# Antibody Fv substitutions against a PadR family regulator

The target is a PadR family transcriptional regulator from a Mycoplasmatota bacterium.

Target sequence: MDTQFKKGVVEVCVLNELKKEDTYGYKLVKSLSLVLEIGESTIYTMLRKLTNDGNLEVYEREGTDGPRRKYYSLTGIGNKRLLILIDEWELFSTKVNNLIGGLENE

Starting Fv, numbered sequentially along each chain: VH: QVQLVQSGAEVRKPGASVTVSCKTSGYTFADHPMVWVRQAPGQGLEWMGVIFRTKTLTYFAQKFKGRVTLTRDTSTSTVFMELSSLRSDDTAIYYCARVRPTDDPELDPLTLDFWGQGTLVTVSS VL: DIVMTQSPLSLPVTPGEAASISCRSSQSLQQSDLPALLDWYLQKPGQSPQLLIYLASNRFTGVPHRFSGSGSGTEFTLKISRVEAEDVGVYYCMQSLELITFGQGTKVEIK

Backbone model:
């Protein structure tokens, strides 16, 4: 899949995972890279952008399974951004599916 | 033109529930989120929550979480606000307000461009 | 949570005078160099609130030019160049950077 097409959805996926719980960068990047089949550098770039924009905060703490790590937390700004993006995605994906016609083996 | 017409005044006892409707016209209902705001007698405006364009996506101010439900019916272009476990301090005028569309994908404002006329809900024993 | 603080809370004016209302937020309402997510509303006596200014400085359709908004970051001002009797009511600032918070309101009345 074209990287620019995937880039449009990486933001909402990152924000959504951090809505569930705070987590550290390596864990988040590995899980999303696997699921979305995208390069890890793309996800790290998104984490930096979202942090610089005020959508995420970074803090350090000792991990439950090991050494001190940088954890990401969703801010109130990021939470609103997530809600907007979920709403946009659901409307857009519905329109696209209607336009291309769902293909089913029935 | 754009109109948001709310249901009439309600009187309830403590512990009951109330539903206020907000019927819209003059625009494409499915294109705009709706916000609910209340105003207790002699007090300022207080945000309660938002229902987005998808019928399952809502978000509430912490004070109201667990007591407020927002739903919408696209076939009638109507949004419904239900407040449960009513208390005397829930006596207020309740407003629906439409979120203004934005042209800029980098901005996520929740500007409220058109408001309903308000619905007085009185909670008394 | 973002706290919005208005001053003054009560503003008696003589018709024809200028009026100025301040709104301060507990954190910046701007992301980068983008416009601040700060709106102004007027609630006339017995009426619903109405939008006056959005994104700090843009007049909403039909709002008279005597209303102007300014400010950035954490400090915002609504000015009425020549107050008219129809301008009486309560003015609210509202942030929507972090969902929604209203200021306490500023009651403008004729003295």
């Amino acid at each position: 899949m074209d990287t620019q097409f995937k880039k449009g959805v990486v933001e909402v996926c990152v924000l959504n995972e951090l809505k569930k719980e705070d987590t550290y960068g390596y864990k988040l990047v590995k899980s999303l890279s696997l699921v979305l089949e995208i390069g890890e550098s793309t996800i790290y770039t998104m984490l930096r952008k979202l942090t610089n924009d005020g959508n995420l905060e970074v803090y350090e703490r000792e991990g439950t399974d090991g050494p001190r790590r940088k954890y990401y937390s969703l801010t109130g700004i990021g939470n609103k951004r997530l809600l907007i993006l979920i709403d946009e995605w659901e409307l857009f994906s519905t329109k696209v599916n209607n336009l291309i016609g769902g293909l089913e083996n029935e | 033109q754009v109109q948001l017409v709310q249901s009439g005044a309600e009187v309830r006892k403590p512990g009951a529930s109330v539903t206020v409707s907000c019927k819209t016209s003059g625009y494409t209902f499915a294109d705009h989120p709706m916000v609910w705001v209340r105003q207790a007698p002699g007090q300022g405006l207080e945000w309660m929550g938002v229902i987005f364009r998808t019928k399952t996506l809502t978000y509430f101010a912490q004070k109201f979480k667990g007591r407020v439900t927002l739903t919408r019916d696209t076939s009638t272009s109507t949004v419904f606000m239900e407040l449960s476990s009513l208390r005397s301090d829930d006596t207020a005028i309740y407003y629906c307000a439409r979120v203004r569309p934005t042209d800029d994908p980098e901005l996520d404002p929740l500007t409220l461009d058109f408001w309903g006329q308000g619905t007085l809900v009185t909670v008394s024993s | 949570d973002i706290v919005m603080t208005q001053s003054p809370l009560s503003l008696p004016v003589t018709p024809g005078e200028a009026a100025s209302i301040s709104c301060r937020s507990s954190q910046s309402l701007q992301q980068s160099d983008l416009p601040a997510l700060l709106d102004w509303y007027l609630q006339k006596p017995g009426q619903s609130p109405q939008l006056l200014i959005y994104l700090a400085s843009n007049r909403f359709t039909g709002v008279p030019h005597r209303f102007s908004g300014s400010g950035s970051g954490t400090e915002f001002t609504l000015k009425i160049s020549r107050v008219e009797a129809e301008d009486v009511g309560v003015y609210y600032c509202m942030q929507s950077l972090e969902l929604i918070t209203f200021g306490q309101g500023t009651k403008v009345e004729i003295k």

All structures and effects described here come from computation, with no lab measurement behind them.

## Heavy-chain L57Y

Heavy-chain Leu57, in CDR-H2, rests against target Leu83, Ile86 and Asp87. The predicted verdict on L57Y is reduced binding, so the starting design remains the parent sequence.

Tyrosine keeps target Ile86 and reaches Glu90 with a hydrogen bond, but leaves Leu83 and Asp87. Heavy-chain Phe52 picks up target Ile84. These gains apparently do not repay the loss of leucine's compact fit.

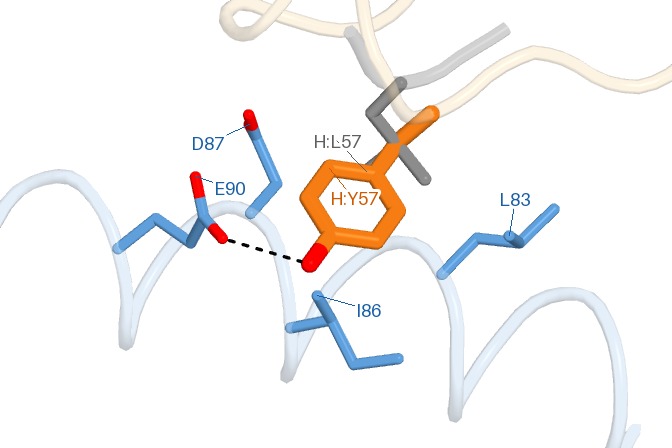
Heavy-chain L57Y beside target Leu83, Ile86, Asp87 and Glu90, with the old side chain gray, the new one orange and target residues blue. In every panel, a dashed line is a polar contact in that particular model; the text goes by what most predictions agree on, which may be fewer bonds.

## Heavy-chain L110F with light-chain S32G and L99A

Heavy-chain Leu110, in CDR-H3, only grazes target Lys80 and Ile84. Light-chain Ser32, in CDR-L1, brushes target Asp53, and light-chain Leu99, in CDR-L3, lies against Lys80. This mutant is predicted to be beneficial and becomes the parent sequence.

Phe110 settles onto target Lys80 and Ile84, while Gly32 and Ala99 make no lasting target contact. Heavy-chain Phe52 gains target Ile84, and heavy-chain Tyr59 loses its hydrogen bond to target Asn79. The larger ring plausibly fills space that leucine left open, although no substitution can be credited separately.

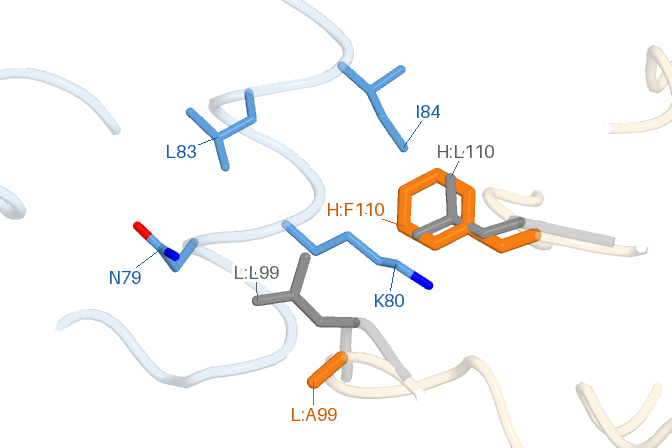
Heavy-chain L110F and light-chain L99A with target Asn79, Lys80, Leu83 and Ile84.

## Heavy-chain T102S

Heavy-chain Thr102 sits in CDR-H3 without a consistent target contact. The modelled binding of the T102S mutant is stronger than that of the parent sequence, and the substitution is carried forward.

Serine, which lacks threonine's methyl group, makes no consistent contact either. The contacts do not explain the gain.

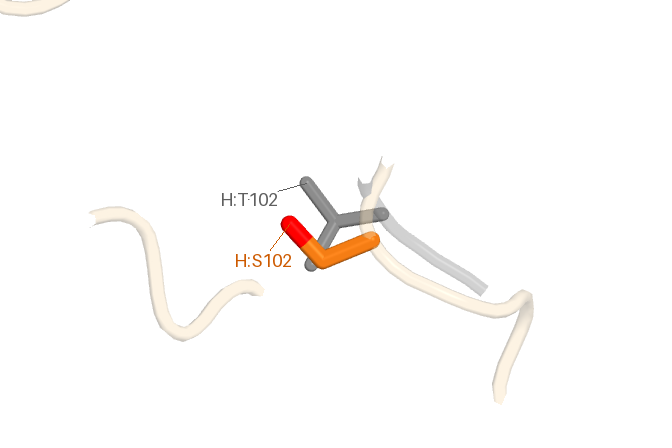
Heavy-chain T102S, with no target residue near enough to draw.

## Heavy-chain D108E

Heavy-chain Asp108, in CDR-H3, forms a salt bridge with target Arg81, a backbone hydrogen bond to Lys80 and a packing contact with Ile84. For D108E, the computed verdict is reduced binding, and Asp108 stays.

Glutamate preserves all these interactions, but the backbone hydrogen bond from heavy-chain Pro105 to target Arg81 disappears. The extra methylene may disturb how the loop sits around the arginine, so matching the charge does not seem to be enough.

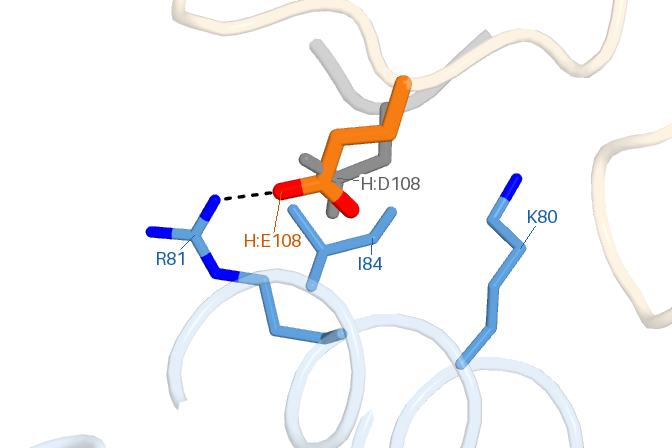
Heavy-chain D108E with target Lys80, Arg81 and Ile84.

## Heavy-chain F52W and L57F with light-chain E98V

In CDR-H2, heavy-chain Phe52 covers target Leu83, Ile84 and Asp87, next to Leu57 on target Leu83, Ile86 and Asp87. Light-chain Glu98, in CDR-L3, touches target Gly76 and Ile77. The combination is predicted to be detrimental and is dropped.

Trp52 and Val98 keep the same partners, while Phe57 loses target Asp87, as Tyr57 does. Heavy-chain Glu106 also comes close to the like charge of target Asp53. Crowding by the enlarged CDR-H2 side chains or charge repulsion could be responsible, but the effects cannot be separated.

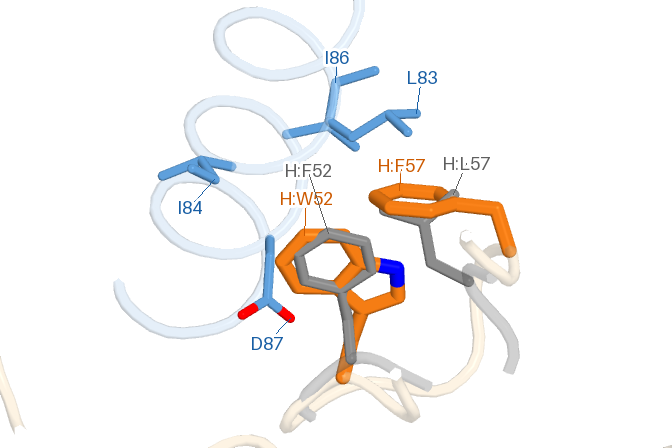
Heavy-chain F52W and L57F with target Leu83, Ile84, Ile86 and Asp87.

## Heavy-chain F52N with light-chain Q31F and L97W

Heavy-chain Phe52 lies over target Leu83, Ile84 and Asp87. Light-chain Gln31, in CDR-L1, hydrogen-bonds to the backbone of target Asp53. Light-chain Leu97, in CDR-L3, packs against target Ile77 and makes a backbone hydrogen bond to Lys80. This mutant's predicted binding is much weaker than that of the parent sequence, which is retained.

The Fv shifts on the target. Asn52 gains a hydrogen bond to target Asp87 but leaves Ile84, Phe31 has no stable contact, and Trp97 keeps leucine's interactions. Heavy-chain Arg53 loses its salt bridge with target Asp87 and its contact with Leu91, and heavy-chain Pro105 loses its bond to target Arg81. Removing a hydrophobic ring and a polar anchor together may unseat the Fv.

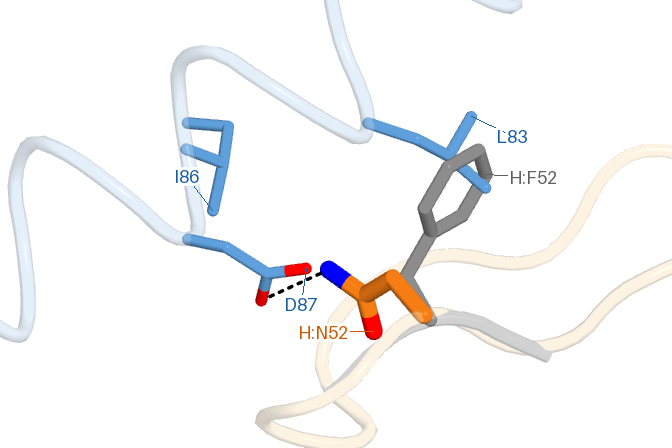
Heavy-chain F52N with target Leu83, Ile86 and Asp87, showing the old binder laid onto the new pose.

## Heavy-chain P105F and D108E with light-chain S96L

Heavy-chain Pro105 and Asp108 both engage target Arg81, by a backbone hydrogen bond and a salt bridge respectively, and Asp108 also touches target Ile84. Asp108 and light-chain Ser96, in CDR-L3, each make a backbone hydrogen bond to target Lys80. The modelled verdict is greatly reduced binding, and none of the substitutions is kept.

Phe105 has no persistent contact, and Glu108 retains only target Ile84. Leu96 keeps its backbone bond, but light-chain Leu97 and heavy-chain Tyr59 lose interactions with target Lys80. The drop exceeds that of D108E alone, probably because much of the network around target Lys80 and Arg81 comes apart.

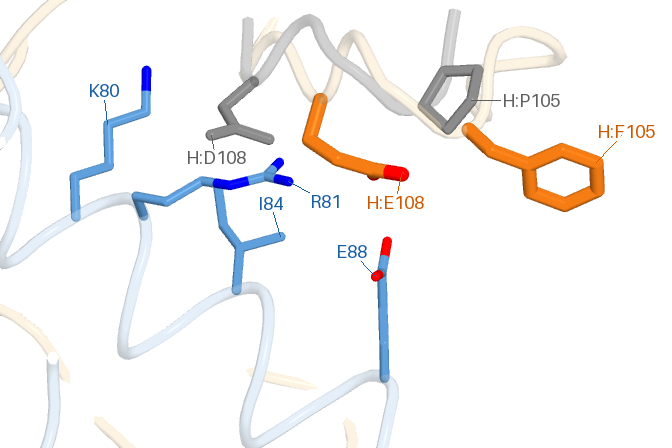
Heavy-chain D108E and P105F with target Lys80, Arg81, Ile84 and Glu88.

## Light-chain E98Y

Light-chain Glu98 lies against target Gly76 and Ile77 without forming a salt bridge. E98Y is predicted to be about inconsequential, so the parent sequence stands.

Tyrosine keeps both contacts and adds target Lys80. Neither the negative charge nor the added packing appears to matter much here.

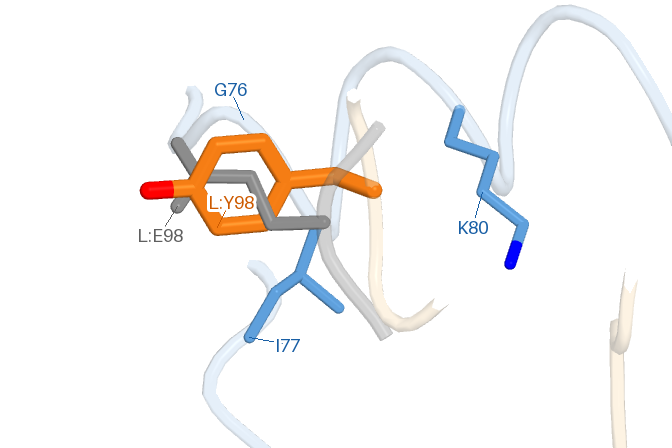
Light-chain E98Y with target Gly76, Ile77 and Lys80.

## Heavy-chain D108E with light-chain S96Y and E98F

Heavy-chain Asp108 engages target Lys80, Arg81 and Ile84. Light-chain Ser96 bonds to target Lys80 through its backbone, and light-chain Glu98 touches target Gly76 and Ile77. Computed binding for this mutant is far weaker than for the parent sequence, and it is set aside.

Glu108 keeps the salt bridge and packs against target Arg81 and Ile84, but loses its backbone bond to Lys80. Heavy-chain Pro105 again loses its bond to target Arg81. Tyr96 and Phe98 keep their predecessors' contacts. D108E likely contributes, and bulk at light-chain position 96 may add strain, though that position is never changed alone.

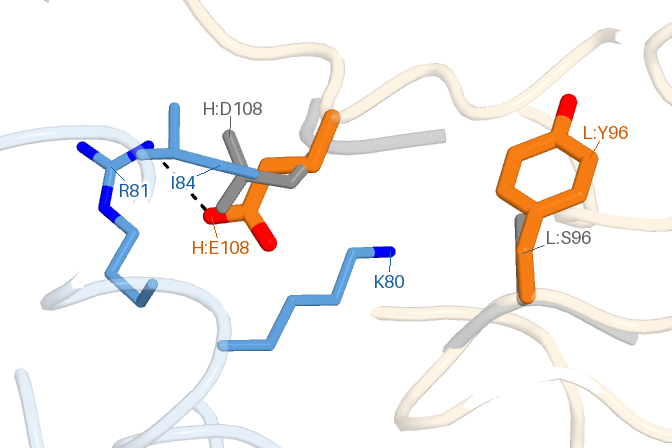
Heavy-chain D108E and light-chain S96Y with target Lys80, Arg81 and Ile84.

## Heavy-chain R53Y

Heavy-chain Arg53, in CDR-H2, meets target Asp87 with a salt bridge, a backbone hydrogen bond and packing, and also rests on target Leu91. The predicted verdict on R53Y is sharply reduced binding, so Arg53 remains.

Tyrosine keeps the backbone bond and the Leu91 contact, but loses the salt bridge and packing with Asp87. A new salt bridge between heavy-chain Asp31 and target Lys95 does not compensate. This suggests that the charge pairing with target Asp87 is a central anchor.

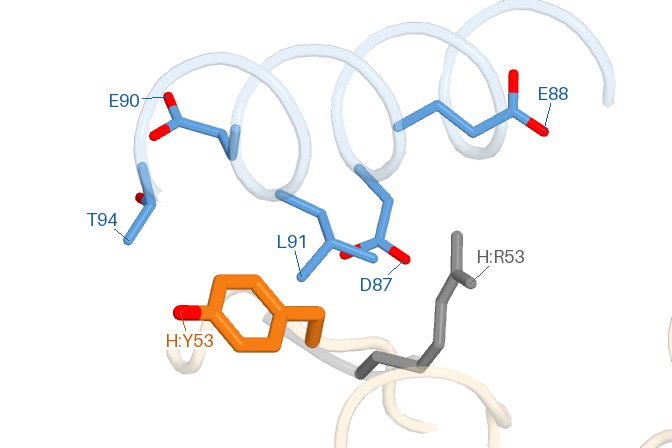
Heavy-chain R53Y with target Asp87, Glu88, Glu90, Leu91 and Thr94.

## Light-chain E98L

Light-chain Glu98 offers a charged side chain to the uncharged target residues Gly76 and Ile77. In the predictions E98L makes little difference, and it is not adopted.

Leucine touches the same pair. Together with E98Y, this points to a tolerant position where extra hydrophobicity earns little.

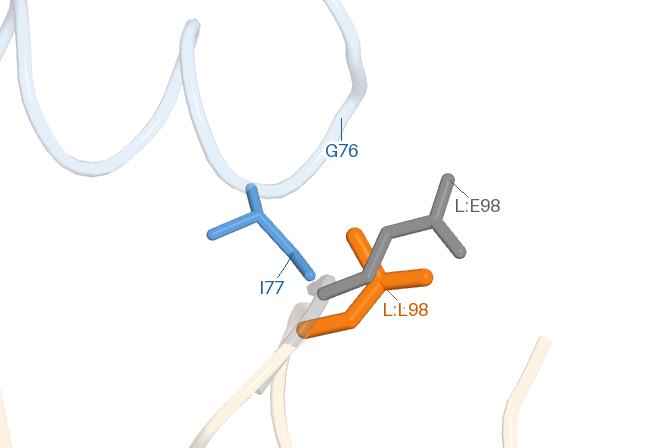
Light-chain E98L with target Gly76 and Ile77.

## Light-chain L97D

Light-chain Leu97 sets its side chain on target Ile77 while its backbone bonds to target Lys80. The L97D mutant is modelled to bind much more weakly than the parent sequence, which keeps its leucine.

Aspartate preserves the backbone bond but loses Ile77, and light-chain Gln31 loses its hydrogen bond to target Asp53. A short, charged side chain is probably a poor cover for isoleucine, and its effect seems to spread to CDR-L1.

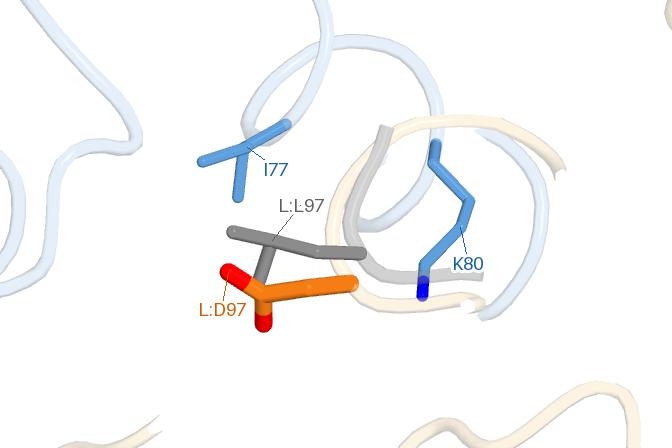
Light-chain L97D with target Ile77 and Lys80.

## Heavy-chain L57K

Heavy-chain Leu57 spans target Leu83, Ile86 and Asp87. The computed verdict on L57K is reduced binding, leaving the parent sequence unchanged.

Lysine touches only target Ile86 and forms no salt bridge with the nearby acidic residues. Like tyrosine and phenylalanine, it reproduces only part of leucine's footprint, which suggests that shape matters most here.

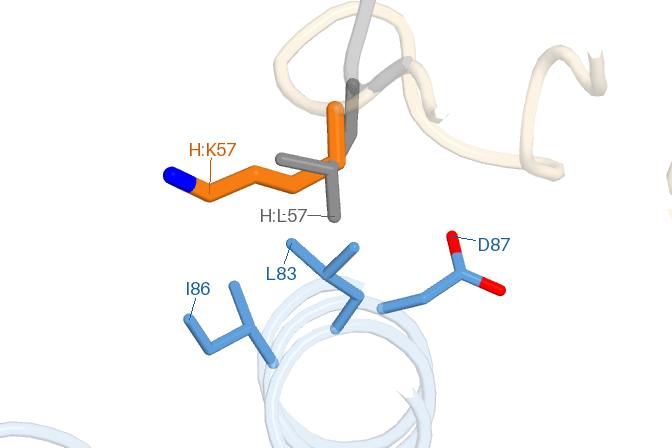
Heavy-chain L57K with target Leu83, Ile86 and Asp87.

## Light-chain A99F

Light-chain Ala99, inherited from L99A, has no regular contact with the target. A99F is predicted to be beneficial and joins the parent sequence.

Phenylalanine packs against target Asn79, Lys80 and Leu83, while heavy-chain Tyr59 gives up its contact with Lys80. The ring likely fills room that alanine leaves empty, and it reaches beyond the original leucine, which packs only on Lys80.

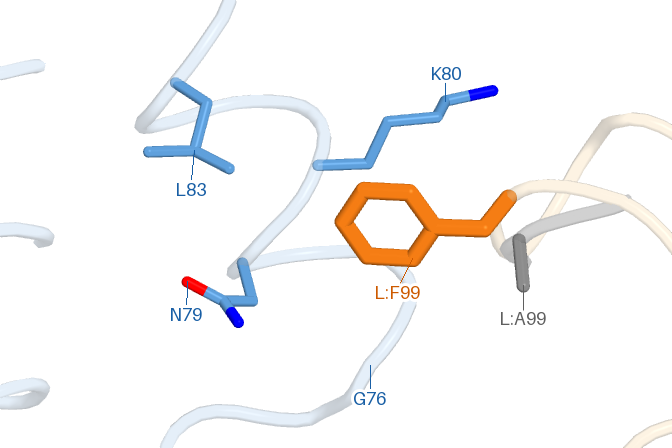
Light-chain A99F with target Gly76, Asn79, Lys80 and Leu83.

## The resulting design

The best design carries heavy-chain T102S and L110F with light-chain S32G and L99F, the last reached by way of alanine. It is predicted to bind far better than the starting Fv, with moderate confidence in the modelled interface.

Final Fv: VH: QVQLVQSGAEVRKPGASVTVSCKTSGYTFADHPMVWVRQAPGQGLEWMGVIFRTKTLTYFAQKFKGRVTLTRDTSTSTVFMELSSLRSDDTAIYYCARVRPSDDPELDPFTLDFWGQGTLVTVSS VL: DIVMTQSPLSLPVTPGEAASISCRSSQSLQQGDLPALLDWYLQKPGQSPQLLIYLASNRFTGVPHRFSGSGSGTEFTLKISRVEAEDVGVYYCMQSLEFITFGQGTKVEIK

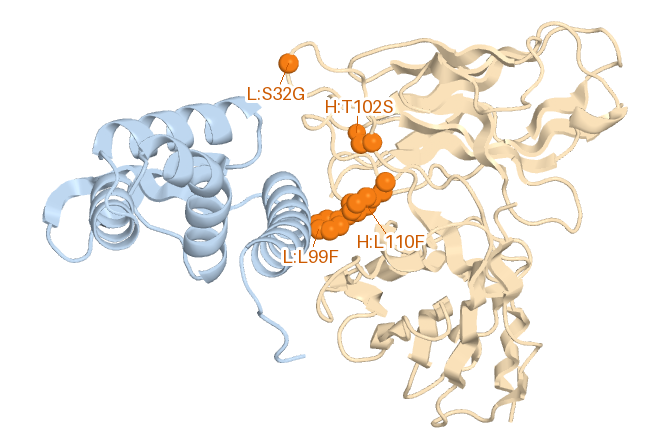
The whole final complex, with the target pale blue, the binder pale orange and side chains that differ from the start as orange spheres.

## What the target wants from a binder

The predictions favor a binder that covers the target's helical surface from Gly76 to Leu91, combining hydrophobic packing with well-placed charges.

Target Asp87 favors arginine at heavy-chain position 53, and target Arg81 favors the short aspartate at heavy-chain 108. In the final model, heavy-chain Thr54 also hydrogen-bonds to target Asp87, and heavy-chain Lys55 pairs with target Glu90. Target Lys80 takes backbone hydrogen bonds from heavy-chain 108 and light-chain 96 and 97, while light-chain Gln31 holds the backbone of target Asp53.

Phenylalanine suits light-chain 99, over target Asn79, Lys80 and Leu83. It also appears to suit heavy-chain 52 and 110 around target Ile84, although those positions change only in combinations. Leucine is favored at heavy-chain 57 and light-chain 97. Serine is preferred to threonine at heavy-chain 102 for no visible reason, and light-chain 98 accepts glutamate, tyrosine or leucine about equally.

The predictions argue against losing the charge at heavy-chain 53, lengthening heavy-chain 108, placing a ring or lysine at heavy-chain 57, or putting an acidic side chain at light-chain 97 against target Ile77. Added bulk is favored where it appears to fill a gap and leaves the salt bridges and backbone bonds to Lys80 intact.